# Designing a nanobody against an HTH cro/C1-type domain

The target was an HTH cro/C1-type domain-containing protein, possibly represented here by just one domain. Helix-turn-helix domains of this family commonly bind DNA.

Target sequence: MRNKLIDKAIGMVGSQQKLAEICNVKQPSVWAWLHGKKKPSATSAKRIELATNGAIQANKLRPDLHEIFGEV

Starting nanobody (VHH, 122 residues): QVQLVETGGGLVQAGGSLRLSCAASGNLSKFNSFGWYRQAPGKQRELVAAIGRGGATNYADSVQGRFTISRDNAKNAVYLQMNSLTPEDTAVYFCNAPLLGAGGPSGIKQYWGQGTQVTVSS

Predicted starting complex, target first:
Amino acid sequence: MRNKLIDKAIGMVGSQQKLAEICNVKQPSVWAWLHGKKKPSATSAKRIELATNGAIQANKLRPDLHEIFGEV
Amino acid sequence: QVQLVETGGGLVQAGGSLRLSCAASGNLSKFNSFGWYRQAPGKQRELVAAIGRGGATNYADSVQGRFTISRDNAKNAVYLQMNSLTPEDTAVYFCNAPLLGAGGPSGIKQYWGQGTQVTVSS
Repeated sequence: MRNKLIDKAIGMVGSQQKLAEICNVKQPSVWAWLHGKKKPSATSAKRIELATNGAIQANKLRPDLHEIFGEV
Repeated sequence: QVQLVETGGGLVQAGGSLRLSCAASGNLSKFNSFGWYRQAPGKQRELVAAIGRGGATNYADSVQGRFTISRDNAKNAVYLQMNSLTPEDTAVYFCNAPLLGAGGPSGIKQYWGQGTQVTVSS
């Protein structure tokens, strides 16, 4: 259930609260992503990718959005 | 306002080592990560290594175990130690830093250095 990509993104930016600020969402949204309860939006996935220098790729966070982010 | 300057590139024999440095200017207190990218002739720019504010790192599979990224927050500098170099590592290496909340697409502005050439001879 724990999303390893979100977990790594949190480690890179420092905290769940910091990731929420980066994505312009509330911290409970990041908690929901981390525990597999929700998926980040397309905008959040892109912000995570950019904020982590591509270490966490949007097309891996949202492989279902391949027309936007390309194939995994 | 933010400028990134890469140094440390050059010519090295296969099996050798280089240490790249990226010095940042300006106020960088909001930067959460730094990355090294490289671009070989005729190829797309690719991420080599990234390091976050908390010290977590990421490496491309092709450099895992050979390259080490580090940062010195007091000097606003990022380093890439490159060991066991091969000719396939030949590329221009770029330092990159996203600034959150600085505008630009997706609300994040990308800062890039001019690049430093690394050439690995056989």

The site on the target comprised Lys8, Met12, Val13, Ile22, Lys46, Arg47, Leu50, Ala51 and Thr52 in helices, and Gly14, Asn53, Gly54 and Ala55 in loops. Numbering is sequential along each chain and follows no antibody scheme. Every structure and binding outcome described here was computed, not measured.

## CDR1 and CDR2 residues near the framework

The first design introduced A50L into CDR2 and was disfavored by the calculation. Neither it nor the starting nanobody could be placed reliably on the target, so contacts offered no explanation. The starting sequence remained the working design.

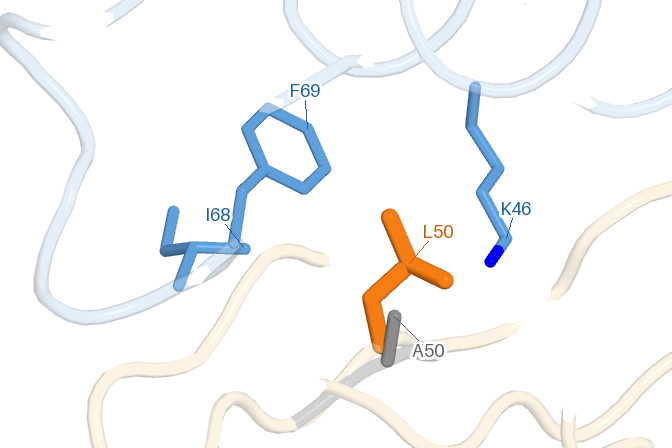
A50L near target Lys46, Ile68 and Phe69, with the old binder laid onto the new pose; close-ups show the old side chain in gray, the new one in orange and target residues in blue. Here and below, any dashes link polar atoms that lie close in one sampled model; the discussion ignores those that don't recur across predictions.

With G35D in CDR1, predicted affinity was lower. The binding mode was still uncertain, so the cost of the added charge could not be traced to any target residue. Gly35 was retained.

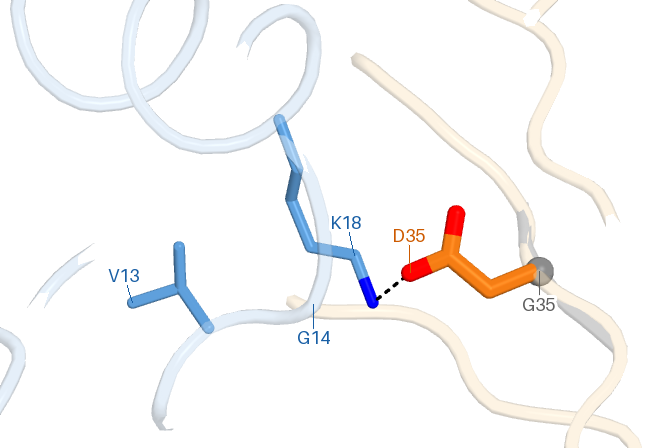
G35D near target Val13, Gly14 and Lys18, with the old binder laid onto the new pose.

## The CDRs along the target's Lys46 to Asn53 stretch

S106L in CDR3 was computed to be favorable. The nanobody now took a defined position, in which Leu106 lay against target Lys46, Arg47 and Leu50 and its backbone hydrogen-bonded to that arginine. Leucine probably suited this helix because the long stems of lysine and arginine form a nonpolar surface together with the target's leucine. This became the working design.

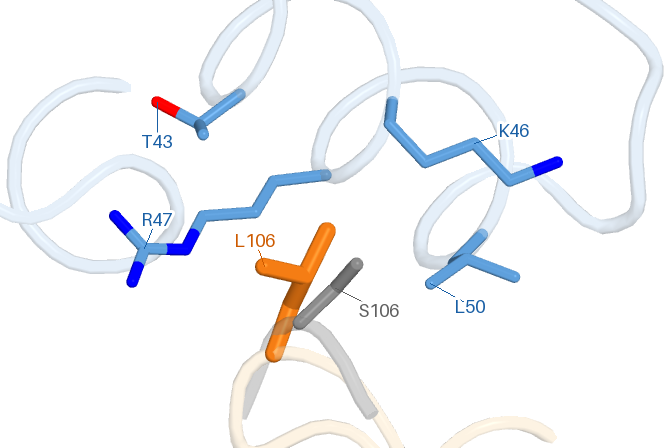
S106L with target Thr43, Lys46, Arg47 and Leu50.

The CDR1 mutation F34V raised predicted affinity and was carried forward. The backbone of Phe34 had hydrogen-bonded to target Asn53, which Val34 only grazed, but binder Ser33 and Tyr37 gained hydrogen bonds to that residue, and binder Asn32 met target Ala51. Contacts were lost between binder Asn58, Pro98 and Gln110 and target Lys8, Asn53 and Leu50, respectively. The benefit was probably indirect, with the smaller side chain letting its neighbors settle differently.

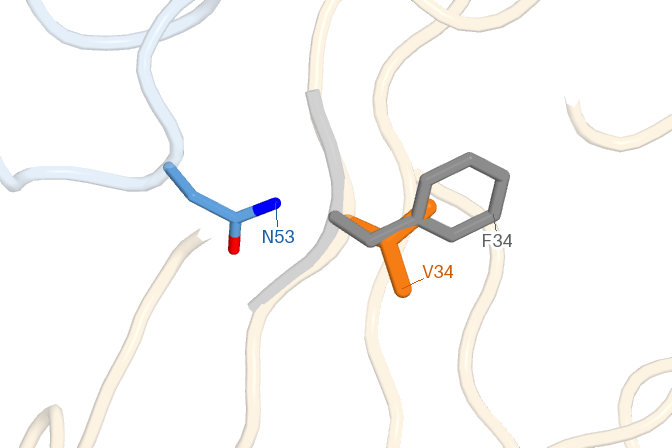
F34V with target Asn53.

The next design combined G52T in CDR2 with L100I and I108Y in CDR3, and was strongly favored by the calculation. Binder Gly52 had scarcely reached target Met12, whereas threonine rested against it and hydrogen-bonded to its backbone. Binder position 100 moved from target Ile22 to Arg47, Leu50 and Ala51, while position 108 kept target Leu50 and exchanged Arg47 for Lys46.

The pose also shifted. Binder Ser33 traded a hydrogen bond to the backbone of target Ala51 for one to Leu50 and packed against Asn53. Binder Asn58 bonded to target Lys8, and binder Asn32 left target Ile22 and Ala51. Better coverage of the helix and of Met12 may both have helped, but no mutation could be credited alone. All three entered the working design.

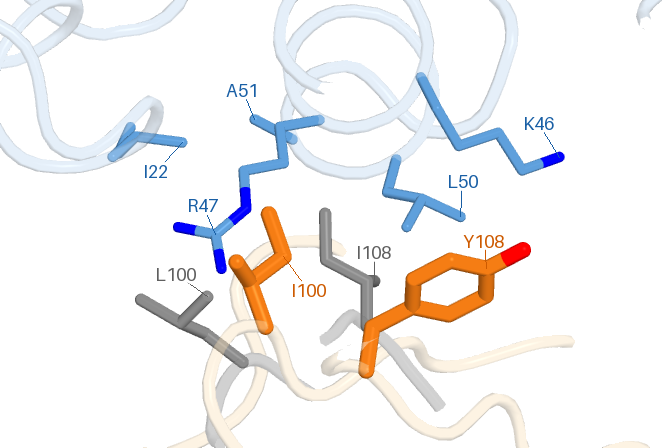
L100I and I108Y with target Ile22, Lys46, Arg47, Leu50 and Ala51, the old binder laid onto the new pose.

## Target Asn53 and the rim of the interface

T57K in CDR2 left predicted affinity about the same. Threonine and lysine alike only brushed target Met12, and the new charge apparently found no partner. Thr57 stayed.

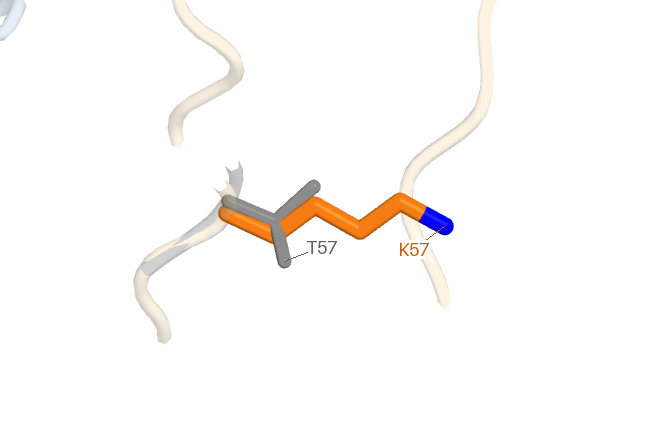
T57K, with no target residue close enough to be drawn.

S33M in CDR1 was computed to be strongly unfavorable. Ser33 had nestled against target Asn53, hydrogen-bonding to its side chain and to the target backbone at Leu50 and Asn53. With methionine there was no longer a dependable pose, plausibly because it lacks the hydroxyl and needs much more room. The mutation was dropped.

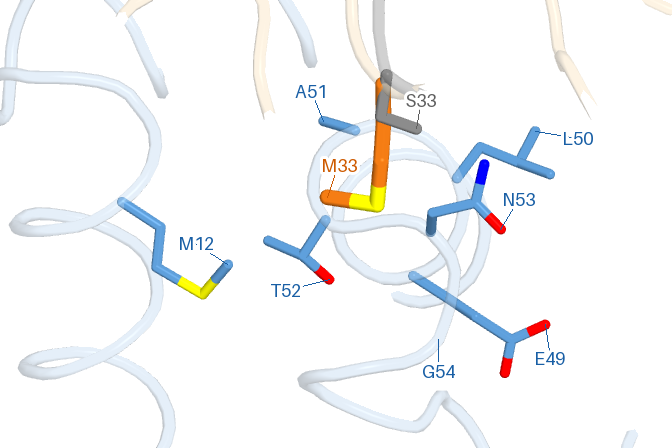
S33M laid onto the earlier design's pose, with target Met12 and Glu49 through Gly54.

For N96Q in CDR3, predicted affinity was far lower, and Asn96 was kept. Both residues hydrogen-bonded to target Asn53 through backbone and side chain, so the contacts did not explain the loss. Glutamine's extra methylene may have made the same bonds harder to accommodate.

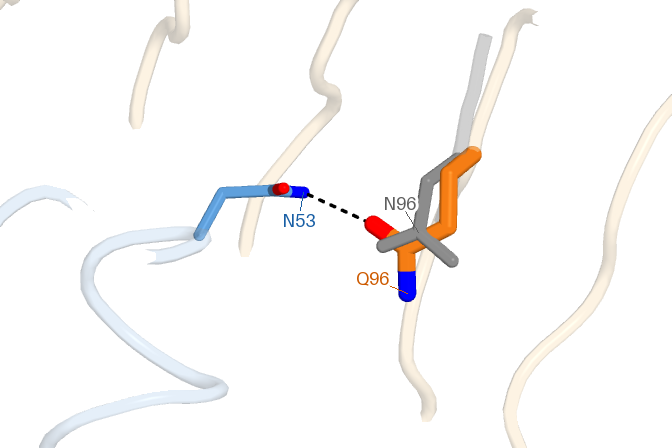
N96Q with target Asn53.

Together, S33F, A50H and N58Q were strongly disfavored by the calculation, and none was adopted. In the working design, Ser33 held its hydrogen-bond network, Ala50 lightly touched target Thr52 and Asn53, and Asn58 engaged target Lys8 and Ala55. The variant could not be positioned with confidence. Losing the serine might have been enough, as S33M suggested, but the effects were not separated.

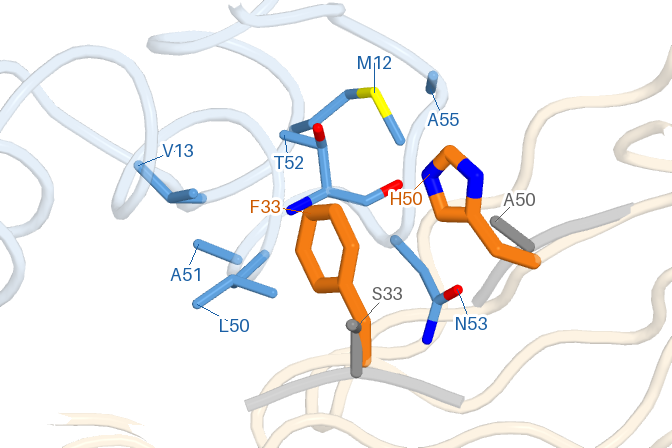
S33F and A50H laid onto the earlier design's pose, with target residues including Met12, Leu50, Thr52 and Asn53.

G107S in CDR3 was computed to be roughly neutral. Either residue made only glancing contact with target Arg47, and a new hydrogen bond from the backbone of binder Pro105 to that arginine brought no clear advantage. The working design was unchanged.

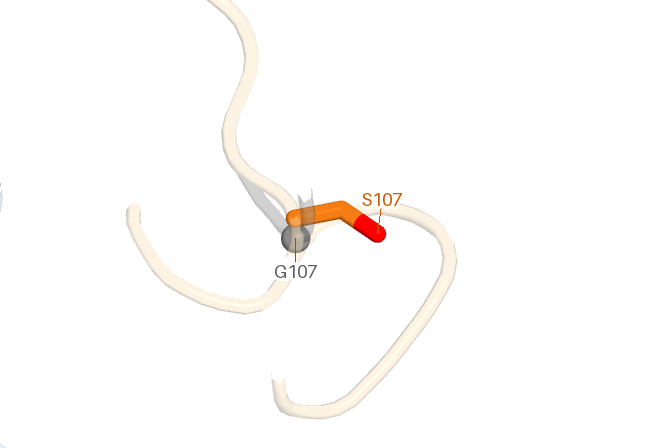
G107S, with no target residue near enough to appear.

A design carrying S33E, G35S and Y108W had much lower predicted affinity and was set aside. Previously, Ser33 had bonded to target Asn53, Gly35 had skimmed it, and Tyr108 had lain against target Lys46 and Leu50. No trustworthy pose remained afterward. Glutamate probably made a poor substitute for serine, since a carboxylate cannot donate hydrogen bonds to backbone carbonyls, though the other mutations may have contributed.

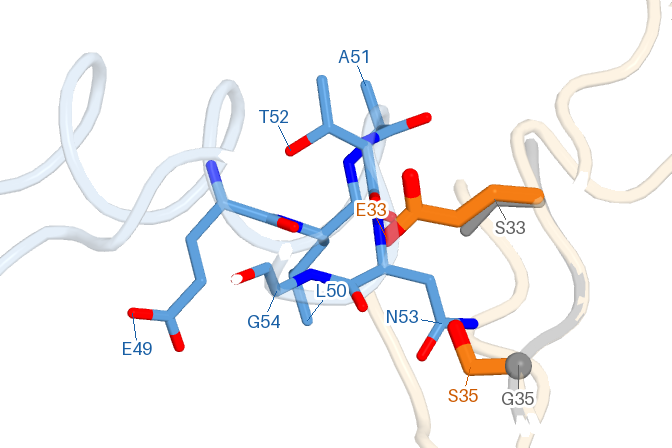
S33E and G35S laid onto the earlier design's pose, with target Glu49 through Gly54.

The combination of G35D, A56L and I100V was computed to be highly unfavorable and was not kept. Gly35 had bordered target Asn53, Ala56 had touched target Met12, and Ile100 had covered target Arg47, Leu50 and Ala51. The variant's placement was too uncertain for comparison. Aspartate was a plausible cause, having been disfavored alone in the starting nanobody, but the larger leucine or shorter valine could also have mattered.

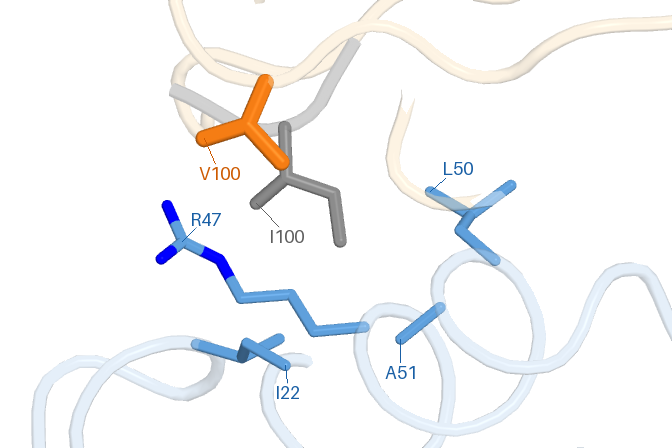
I100V laid onto the earlier design's pose, with target Ile22, Arg47, Leu50 and Ala51.

## The target's Lys8 to Val13 patch and the neighboring CDRs

N58D in CDR2 was favored by the calculation. Asn58 had hydrogen-bonded to target Lys8 and rested on target Ala55. Asp58 formed a salt bridge with the lysine, kept the alanine contact and also reached target Met12. Aspartate likely helped by supplying a complementary charge with almost no change in size, and it joined the working design.

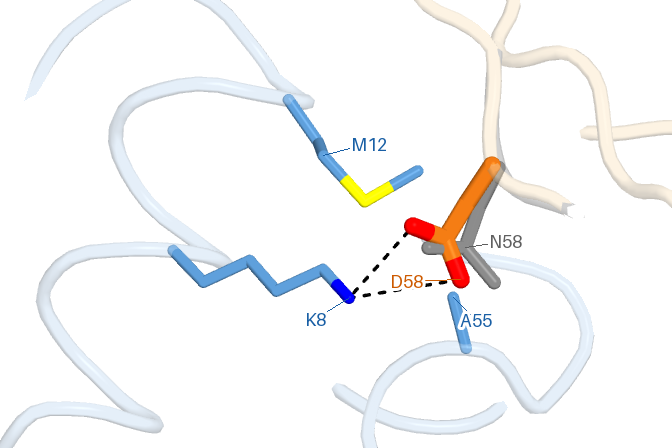
N58D with target Lys8, Met12 and Ala55.

A102P in CDR3 lowered predicted affinity sharply, so Ala102 stayed. Neither residue contacted the target consistently, leaving no direct explanation. Proline restricts the backbone and removes its amide hydrogen, which may have distorted the loop carrying binder Ile100 and Tyr108.

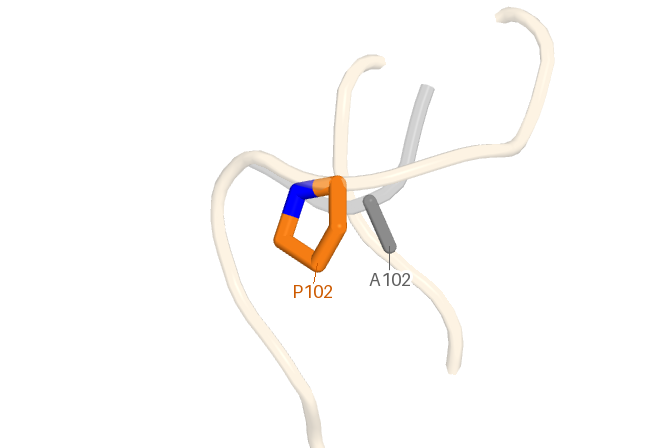
A102P, with no target residue within drawing range.

G54A and A56G in CDR2, made together with P98I in CDR3, were computed to be favorable and were carried forward. Binder Ala54 reached target Val13, where glycine had made no lasting contact. Binder Gly56 replaced alanine's packing against target Met12 with a hydrogen bond between the backbones. Ile98 kept proline's contact with target Leu50 and added Asn53.

Elsewhere, binder Ser33 gained packing against target Ala51 and Thr52, and binder Asp58 against target Lys8, while binder Gln110 left target Leu50. This suggested a closer overall fit, though no single mutation was isolated.

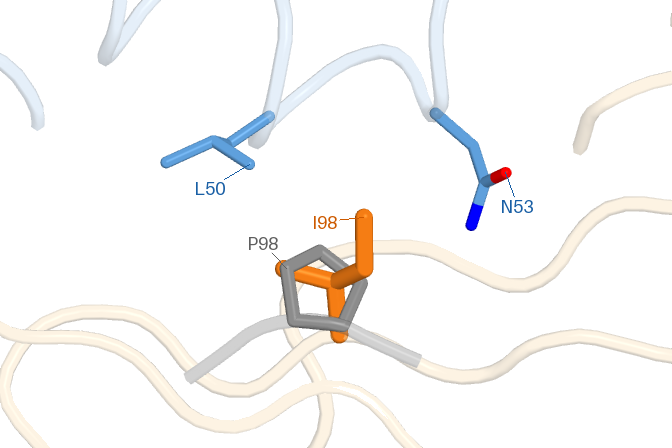
P98I with target Leu50 and Asn53.

With S33T, A54W and Y108W, predicted affinity was far lower, and the mutations were discarded. Thr33 still touched target Ala51 and Asn53 but made none of serine's hydrogen bonds. Trp54 kept target Val13 and added Lys18, while Trp108 met the same target residues as tyrosine. Threonine's methyl group may have turned its hydroxyl out of position, although either tryptophan could have shared the blame.

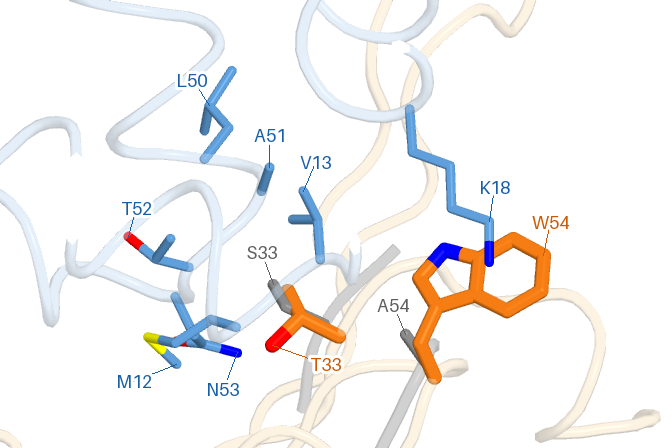
S33T and A54W with target residues including Val13, Lys18, Ala51 and Asn53.

## The interface as a whole

The best design carried F34V, G52T, G54A, A56G, N58D, P98I, L100I, S106L and I108Y. Its predicted affinity was far higher than that of the starting nanobody, and its interface was modelled with confidence.

Final sequence: QVQLVETGGGLVQAGGSLRLSCAASGNLSKFNSVGWYRQAPGKQRELVAAITRAGGTDYADSVQGRFTISRDNAKNAVYLQMNSLTPEDTAVYFCNAILIGAGGPLGYKQYWGQGTQVTVSS

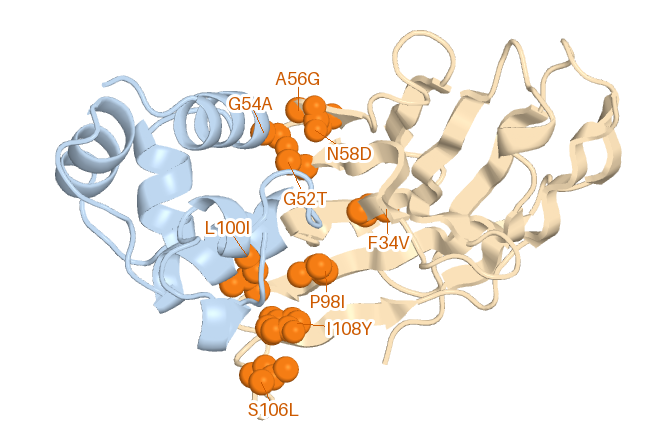
The whole final complex, with the target in pale blue, the binder in pale orange and side chains that differ from the start as orange spheres.

The predictions favored a binder that surrounded target Asn53 with closely fitted hydrogen-bonding groups: Ser33, Asn96 and framework Tyr37. Beside this polar center they favored nonpolar and aromatic packing, with binder Ile98, Ile100 and Tyr108 around target Leu50, and framework Leu47 over target Gly54 and Ala55. Binder Val34 and Leu106 were each favorable when introduced, although neither was among the main final contacts.

In CDR2, the predictions favored an acidic Asp58 opposite target Lys8. The favored combinations also placed compact residues along that helix, with binder Thr52 and Gly56 bonding to the backbone of target Met12 and binder Ala54 against target Val13.

The predictions argued against replacing binder Ser33, since every design that did so was strongly disfavored. They also argued against glutamine at binder position 96, proline at 102 and aspartate at 35, and showed no clear gain from the mutations tried at peripheral positions 57 and 107.